The target is 3-dehydroquinate dehydratase from Alphaproteobacteria.

Target sequence: MHKIWVINGPNLNLLGQRNLDHYEGQTFDELTQLLHTKAKEMDLIVECRQSNHEGDLVDWIQAAKSQVEGIIINAGGLTHTSVSIHDALEILECPKIEVHISNIYAREEFRRKSLVSPVVNGMIAGFGQKGYILALEHIKTLIKANN

Starting binder sequence: DDEEEEQEEIDEEIYDVVDEIAVLLYKLGYKFGIIIIRDEDGNLVVSFEIEDLPDLKPESIVVDEDLDENQLTFKNLEKLEKLLEFLEEEEENN

This is the structural model for those sequences.
């Protein structure tokens, strides 16, 4: 079975805790549980991590080199500002997929520039929380192509 | 090396064109999602999943794969730029 880390950046721990009654209603913990369930159905092992601290994300990306076969990353707002995350991802050679819950291209101009997209194998945006499931499907394909 | 630099320039242009397309789709009132995945040859494949795509009238738009009535898939920059041109005309014509 292939091991994947799902790395989530700032504020994603608040998912489902704001007054957002119009969406899928899932909290971050519920999303994490769904990802574990779906990964198991796909013969994948998933570990989910979240931090509001840039350095934690950088450390996890560096550690991924020796511990996993792919990563899925939603760096939150750091997507648009962090050269440190960009540089860590650039060094990492395993399959990498960027995910955004909202359509970042339809929001503020500063949110349309991703420092992550140039250094990953793919990007998925605008599907809500289901974007993570799509990312699992695609990263499984990328990992099998490398094997 | 030269091949890697050329691919990076193409990739950057693809993302720039996708950004422009997304802004226009949003201005025209569409709900959509975007998937960009690198294929076996190292090229970015762009897919738009657009609600109510038939209302957009895509018959003048040339796509590489039409697997779903709500999905447009593009495997090269030239065809992606034609979608952009189409949307620019739609926004101007209201």

All structures and outcomes below are computed predictions of the interface, not measurements.

What does F32A/I35V/I36F/R38Q, in the binder's first strand, do to the starting design, our initial reference?

Prediction: The mutant is expected to be a far weaker binder. In the reference, F32 contacts target N103, I35 lies against target I124 and F127, and I36 and R38 make backbone hydrogen bonds with target M123 and N121. The mutant has no reliable placement, so its contacts cannot be read. Reshaping so many side chains may disturb the strand pairing.

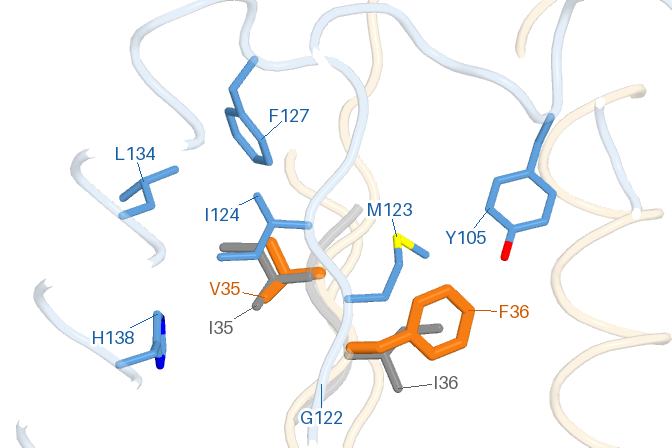
I36F and I35V, overlaid on the reference pose near target M123, I124 and F127, with old side chains gray, new ones orange and target residues blue. Only one of the repeated predictions is pictured each time, with dashes for its possible hydrogen bonds; only those that persist from model to model count as bonds in the text.

How does Y15I/D19N/V23K/I35R fare, with mutations in the first helix and first strand?

Prediction: It comes out far behind. In the reference, Y15 touches target S117, V23 touches target R112, and D19 forms a salt bridge with that arginine. The model cannot dock the mutant with confidence. Placing a charge at 35, against the target's hydrophobic I124 and F127, is a plausible cost, though it is not tested alone.

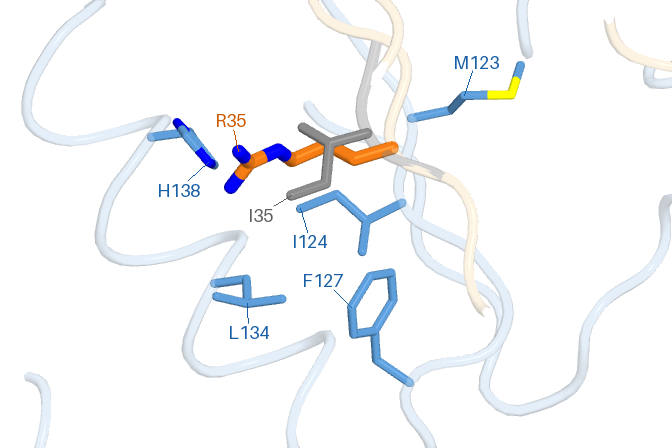
I35R beside target I124 and F127.

What follows from F32L/I34T, both in the first strand?

Prediction: Binding is predicted to be severely impaired, and no dependable pose emerges. In the reference, I34 rests on target Y105 and pairs its backbone with target A125. Threonine keeps the branched shape but brings a hydroxyl, which may suit that aromatic neighbor poorly. The smaller side chain at 32, near target N103, could also contribute.

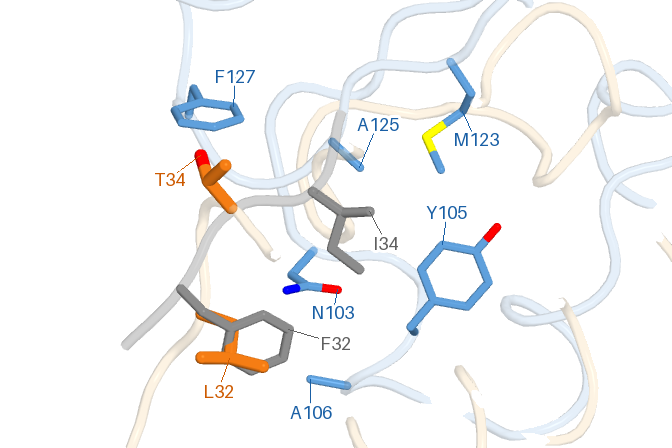
I34T and F32L, overlaid on the reference pose near target N103, Y105 and A125.

What is the effect of I37T/S60G, in the first strand and a loop?

Prediction: The pair is expected to reduce affinity sharply. T37 still touches target H138, and neither serine nor glycine at 60 makes a lasting target contact. Binder R38 loses its backbone hydrogen bond to target N121, but these contacts do not account for so large a drop.

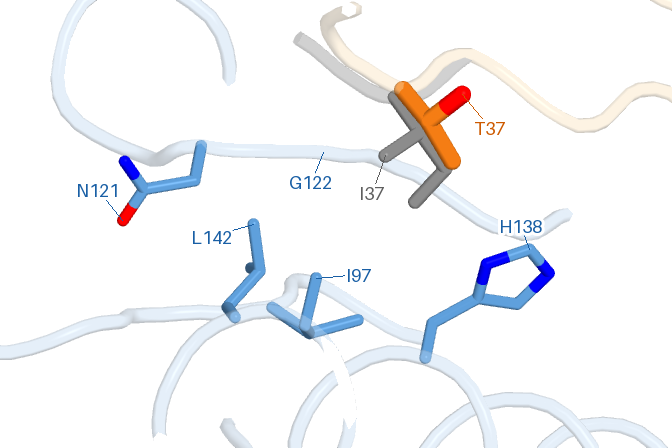
I37T near target N121 and H138.

How does the first strand respond to F32H/G33I/I34L/I36M?

Prediction: This mutant is predicted to bind much worse, with its position on the target unresolved. In the reference, G33 grazes target A125, G126 and F127, so isoleucine may crowd that spot. The flanking mutations also alter residues that hydrogen-bond to target N103, A125 and M123, leaving the cause uncertain.

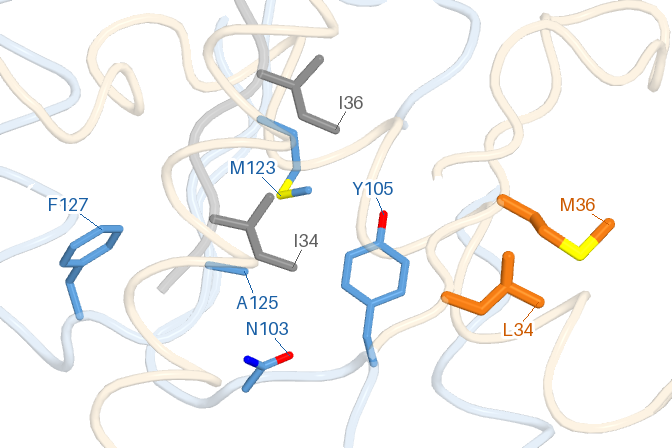
I34L and I36M, overlaid on the reference pose near target Y105, M123 and A125.

What happens with D19A/F32V, in the first helix and first strand?

Prediction: The mutant is predicted to bind better and becomes the reference. A19 keeps contact with target Y105 but gives up the salt bridge to target R112. V32 only brushes target N103, without the earlier backbone hydrogen bond. Meanwhile binder E12 gains a salt bridge to target K113, and binder Y15 reaches target M123. Smaller side chains may let the helix settle differently, though neither mutation can be credited alone.

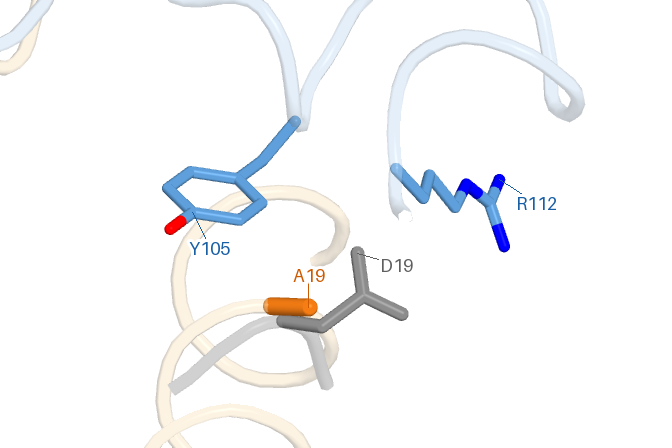
D19A beside target Y105 and R112.

With D19A/F32V carried forward, what does E12H/A22Y/I34V/I36L do across the helix and strand?

Prediction: It is expected to be a much weaker binder. H12 loses the salt bridge to target K113, as does the unchanged binder D16. V34 and L36 keep their backbone hydrogen bonds but no longer pack against target Y105 and M123, respectively. Y22 adds contact with target N103. Strand pairing alone seems insufficient without the surrounding packing and charge pairs.

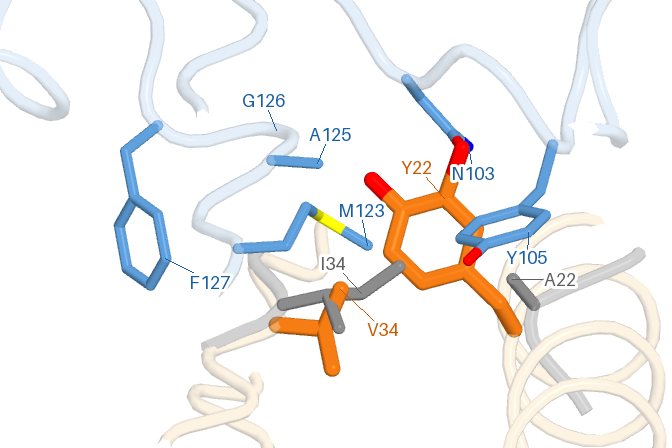
I34V and A22Y near target N103, Y105 and A125.

Where does Y26F/I35V/I37T/R38V stand, with one helix mutation and the rest in the first strand?

Prediction: It falls well behind the reference in the prediction. F26 and T37 still touch target A106 and H138, and V35 adds target H138 to its partners. V38 touches target N121 without the backbone hydrogen bond. Binder Y15 leaves target M123 and binder D16 loses target K113, suggesting that the helix has shifted.

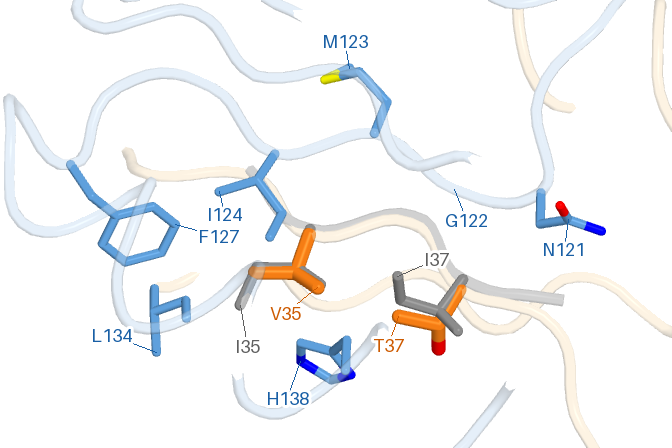
I35V and I37T near target I124, F127 and H138.

What comes of G33A/I37V/R38M/E49I, spanning the first and second strands?

Prediction: A large loss of affinity is expected. A33 now presses on target G126 and F127, while V37, M38 and I49 keep their predecessors' contacts. Binder E12 loses target K113, and binder Y15 loses target M123. Even a methyl group at 33 might displace the binder, but that is only an inference.

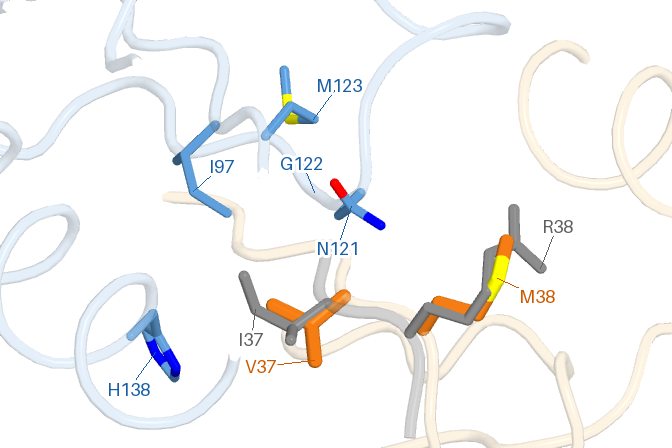
I37V and R38M near target N121 and H138.

How does R38A/E49M, in the same two strands, compare?

Prediction: This mutant is predicted to bind worse. A38 only grazes target N121 and loses the backbone hydrogen bond, M49 stays against target F127, and binder Y15 loses target M123. The contacts do not reveal which mutation is responsible.

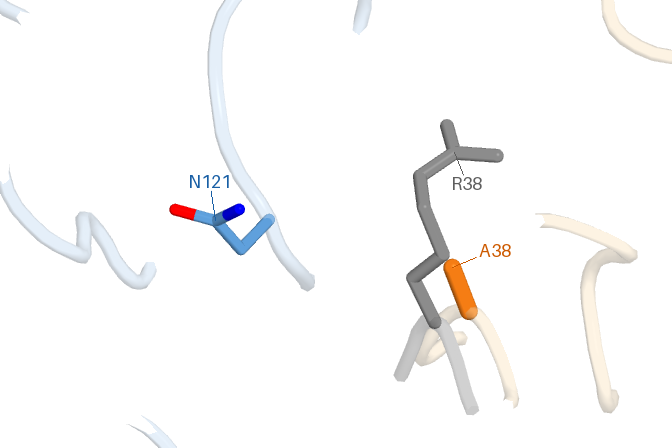
R38A beside target N121.

What does Y15R/V23A/Y26D in the first helix do together with I37T in the first strand?

Prediction: The combination is expected to enhance affinity, and it becomes the reference. R15 lies along target S117 and P118, leaving target M123. A23 and T37 make only light contact, and D26 still touches target A106. Binder A22 gains a backbone hydrogen bond to target N103, and binder I34 adds packing on target M123 and A125, although binder R38 loses its bond to target N121. Less bulk on the helix may allow a closer fit. Evidently I37T can be tolerated, despite appearing in earlier losses.

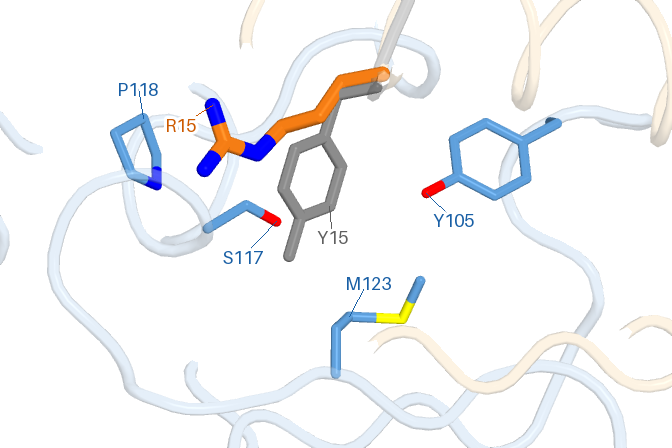
Y15R near target S117, P118 and M123.

On this new reference, what is the effect of E13L/A19D/D26Y/V32F, which restores the starting residues at 19, 26 and 32?

Prediction: Binding is predicted to be strongly impaired. D19 hydrogen-bonds to target Y105, F32 regains its backbone bond to target N103, and Y26 touches target A106. Position 13 makes no lasting contact either way. However, binder E12 loses target K113, binder A22 loses target N103, and binder I34 loses target M123. The larger residues may gain local contacts at the expense of the overall fit.

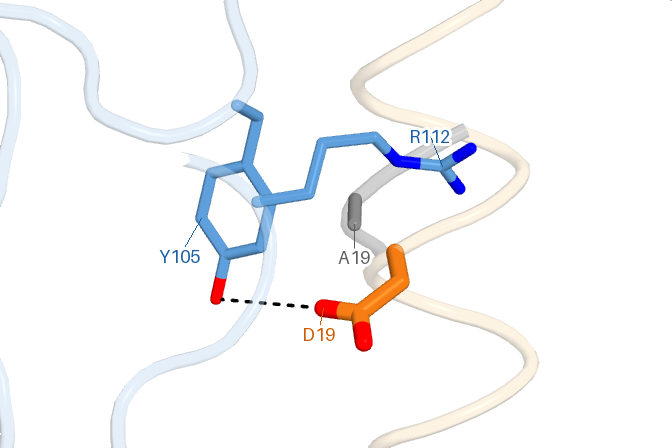
A19D beside target Y105 and R112.

What changes with A22G/S47T, in the first helix and second strand?

Prediction: The mutant comes out about level, so the reference stays. G22 keeps the hydrogen bond to target N103, which needs only backbone atoms, but loses contact with target Y105. Position 47 has no steady target partner. Binder I34 loses its packing on target M123 and A125, so those contacts appear dispensable here.

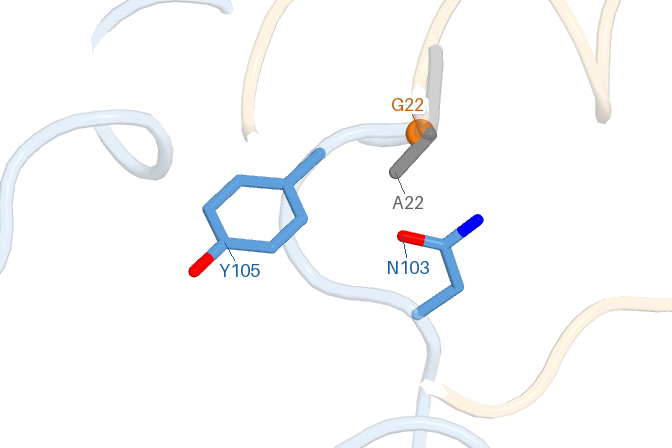
A22G near target N103 and Y105.

What about V63A/E85A, in a loop and the second helix?

Prediction: Affinity is expected to stay much the same, and the mutations are not kept. Neither position makes a stable target contact before or after, which probably explains the indifference.

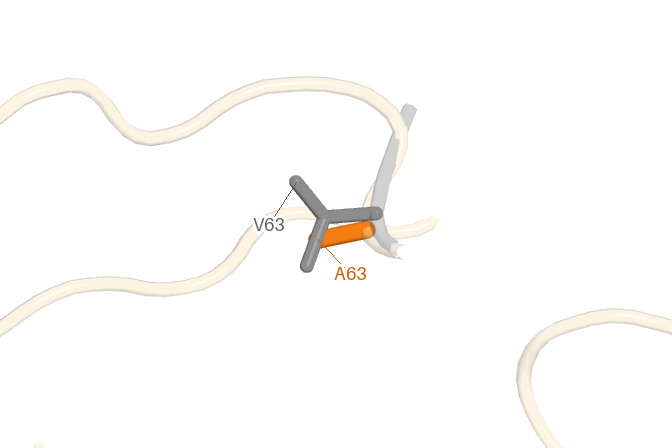
V63A, with no target residue close enough to be drawn.

How does D16K/D26L/I34M/I36W, in the first helix and first strand, perform?

Prediction: It is predicted to bind far worse. L26 and M34 keep the old contacts, and W36 spreads onto target S117, N121 and G122. Yet K16 replaces an acid that paired with target K113, and binder E12 loses that partner too. Binder R15 leaves target P118, and the bond to target N103 passes from binder A22 to V32. Charge repulsion and tryptophan's bulk are both plausible causes.

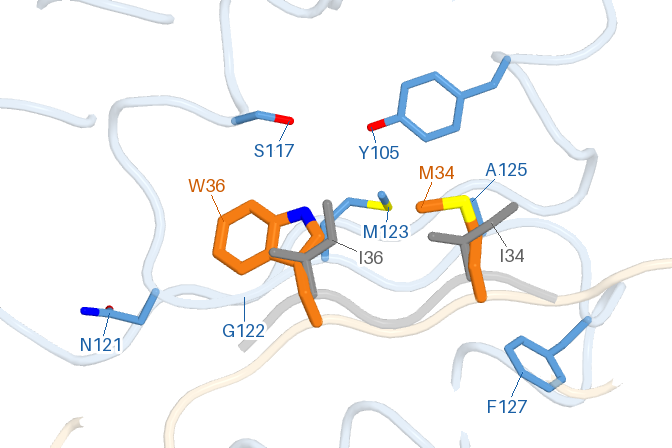
I34M and I36W near target Y105, S117, M123 and A125.

What results from E12G/R15M/A22V in the first helix with E49Q in the second strand?

Prediction: This mutant comes out far behind. G12 cannot form the salt bridge to target K113, and binder D16 loses its bridge as well. M15 trades target S117 and P118 for Y105. V22 still touches target Y105, but its bond to target N103 passes to binder V32. Q49 remains on target F127. The helix seems to have lost its anchoring.

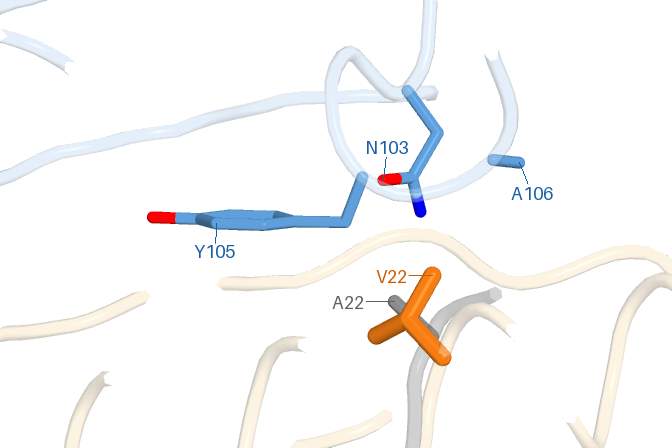
A22V near target N103, Y105 and A106.

The best design overall carries Y15R/D19A/V23A/Y26D/F32V/I37T. It is predicted to bind better than the start, and its interface is modelled with confidence.

Final binder sequence: DDEEEEQEEIDEEIRDVVAEIAALLDKLGYKVGIIITRDEDGNLVVSFEIEDLPDLKPESIVVDEDLDENQLTFKNLEKLEKLLEFLEEEEENN

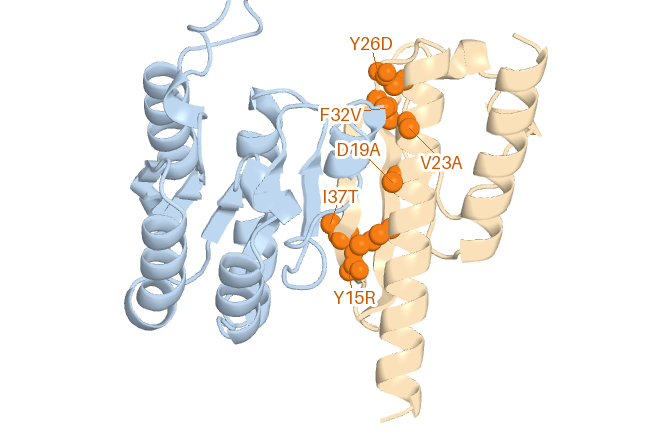
The whole final complex, with the target pale blue, the binder pale orange and side chains that differ from the start as orange spheres.

The predictions favor a binder strand paired with the target's strand, through backbone hydrogen bonds from binder 34 to target A125 and from binder 36 to target M123. Isoleucine is favored at binder 34, 35 and 36, covering target Y105, M123, I124 and F127. Every mutant altering these positions or binder G33 fares much worse in the predictions, though always with other mutations present. Binder E49 also rests on target F127, and no replacement appears in an improved design.

On the helix, the predictions favor acids at binder 12 and 16 facing target K113; once those salt bridges are present, every large setback breaks at least one. They also favor small residues at binder 19 and 22 beside target Y105, with the backbone of 22 bonded to target N103. Arginine at 15 along target S117 and P118, alanine at 23, aspartate at 26 by target A106, and valine at 32 belong to the favored combinations, without individual proof of benefit.

The predictions argue against removing or reversing the charges facing target K113, putting polar or bulky groups in the middle of the paired strand, and adding contacts at the cost of the helix's fit.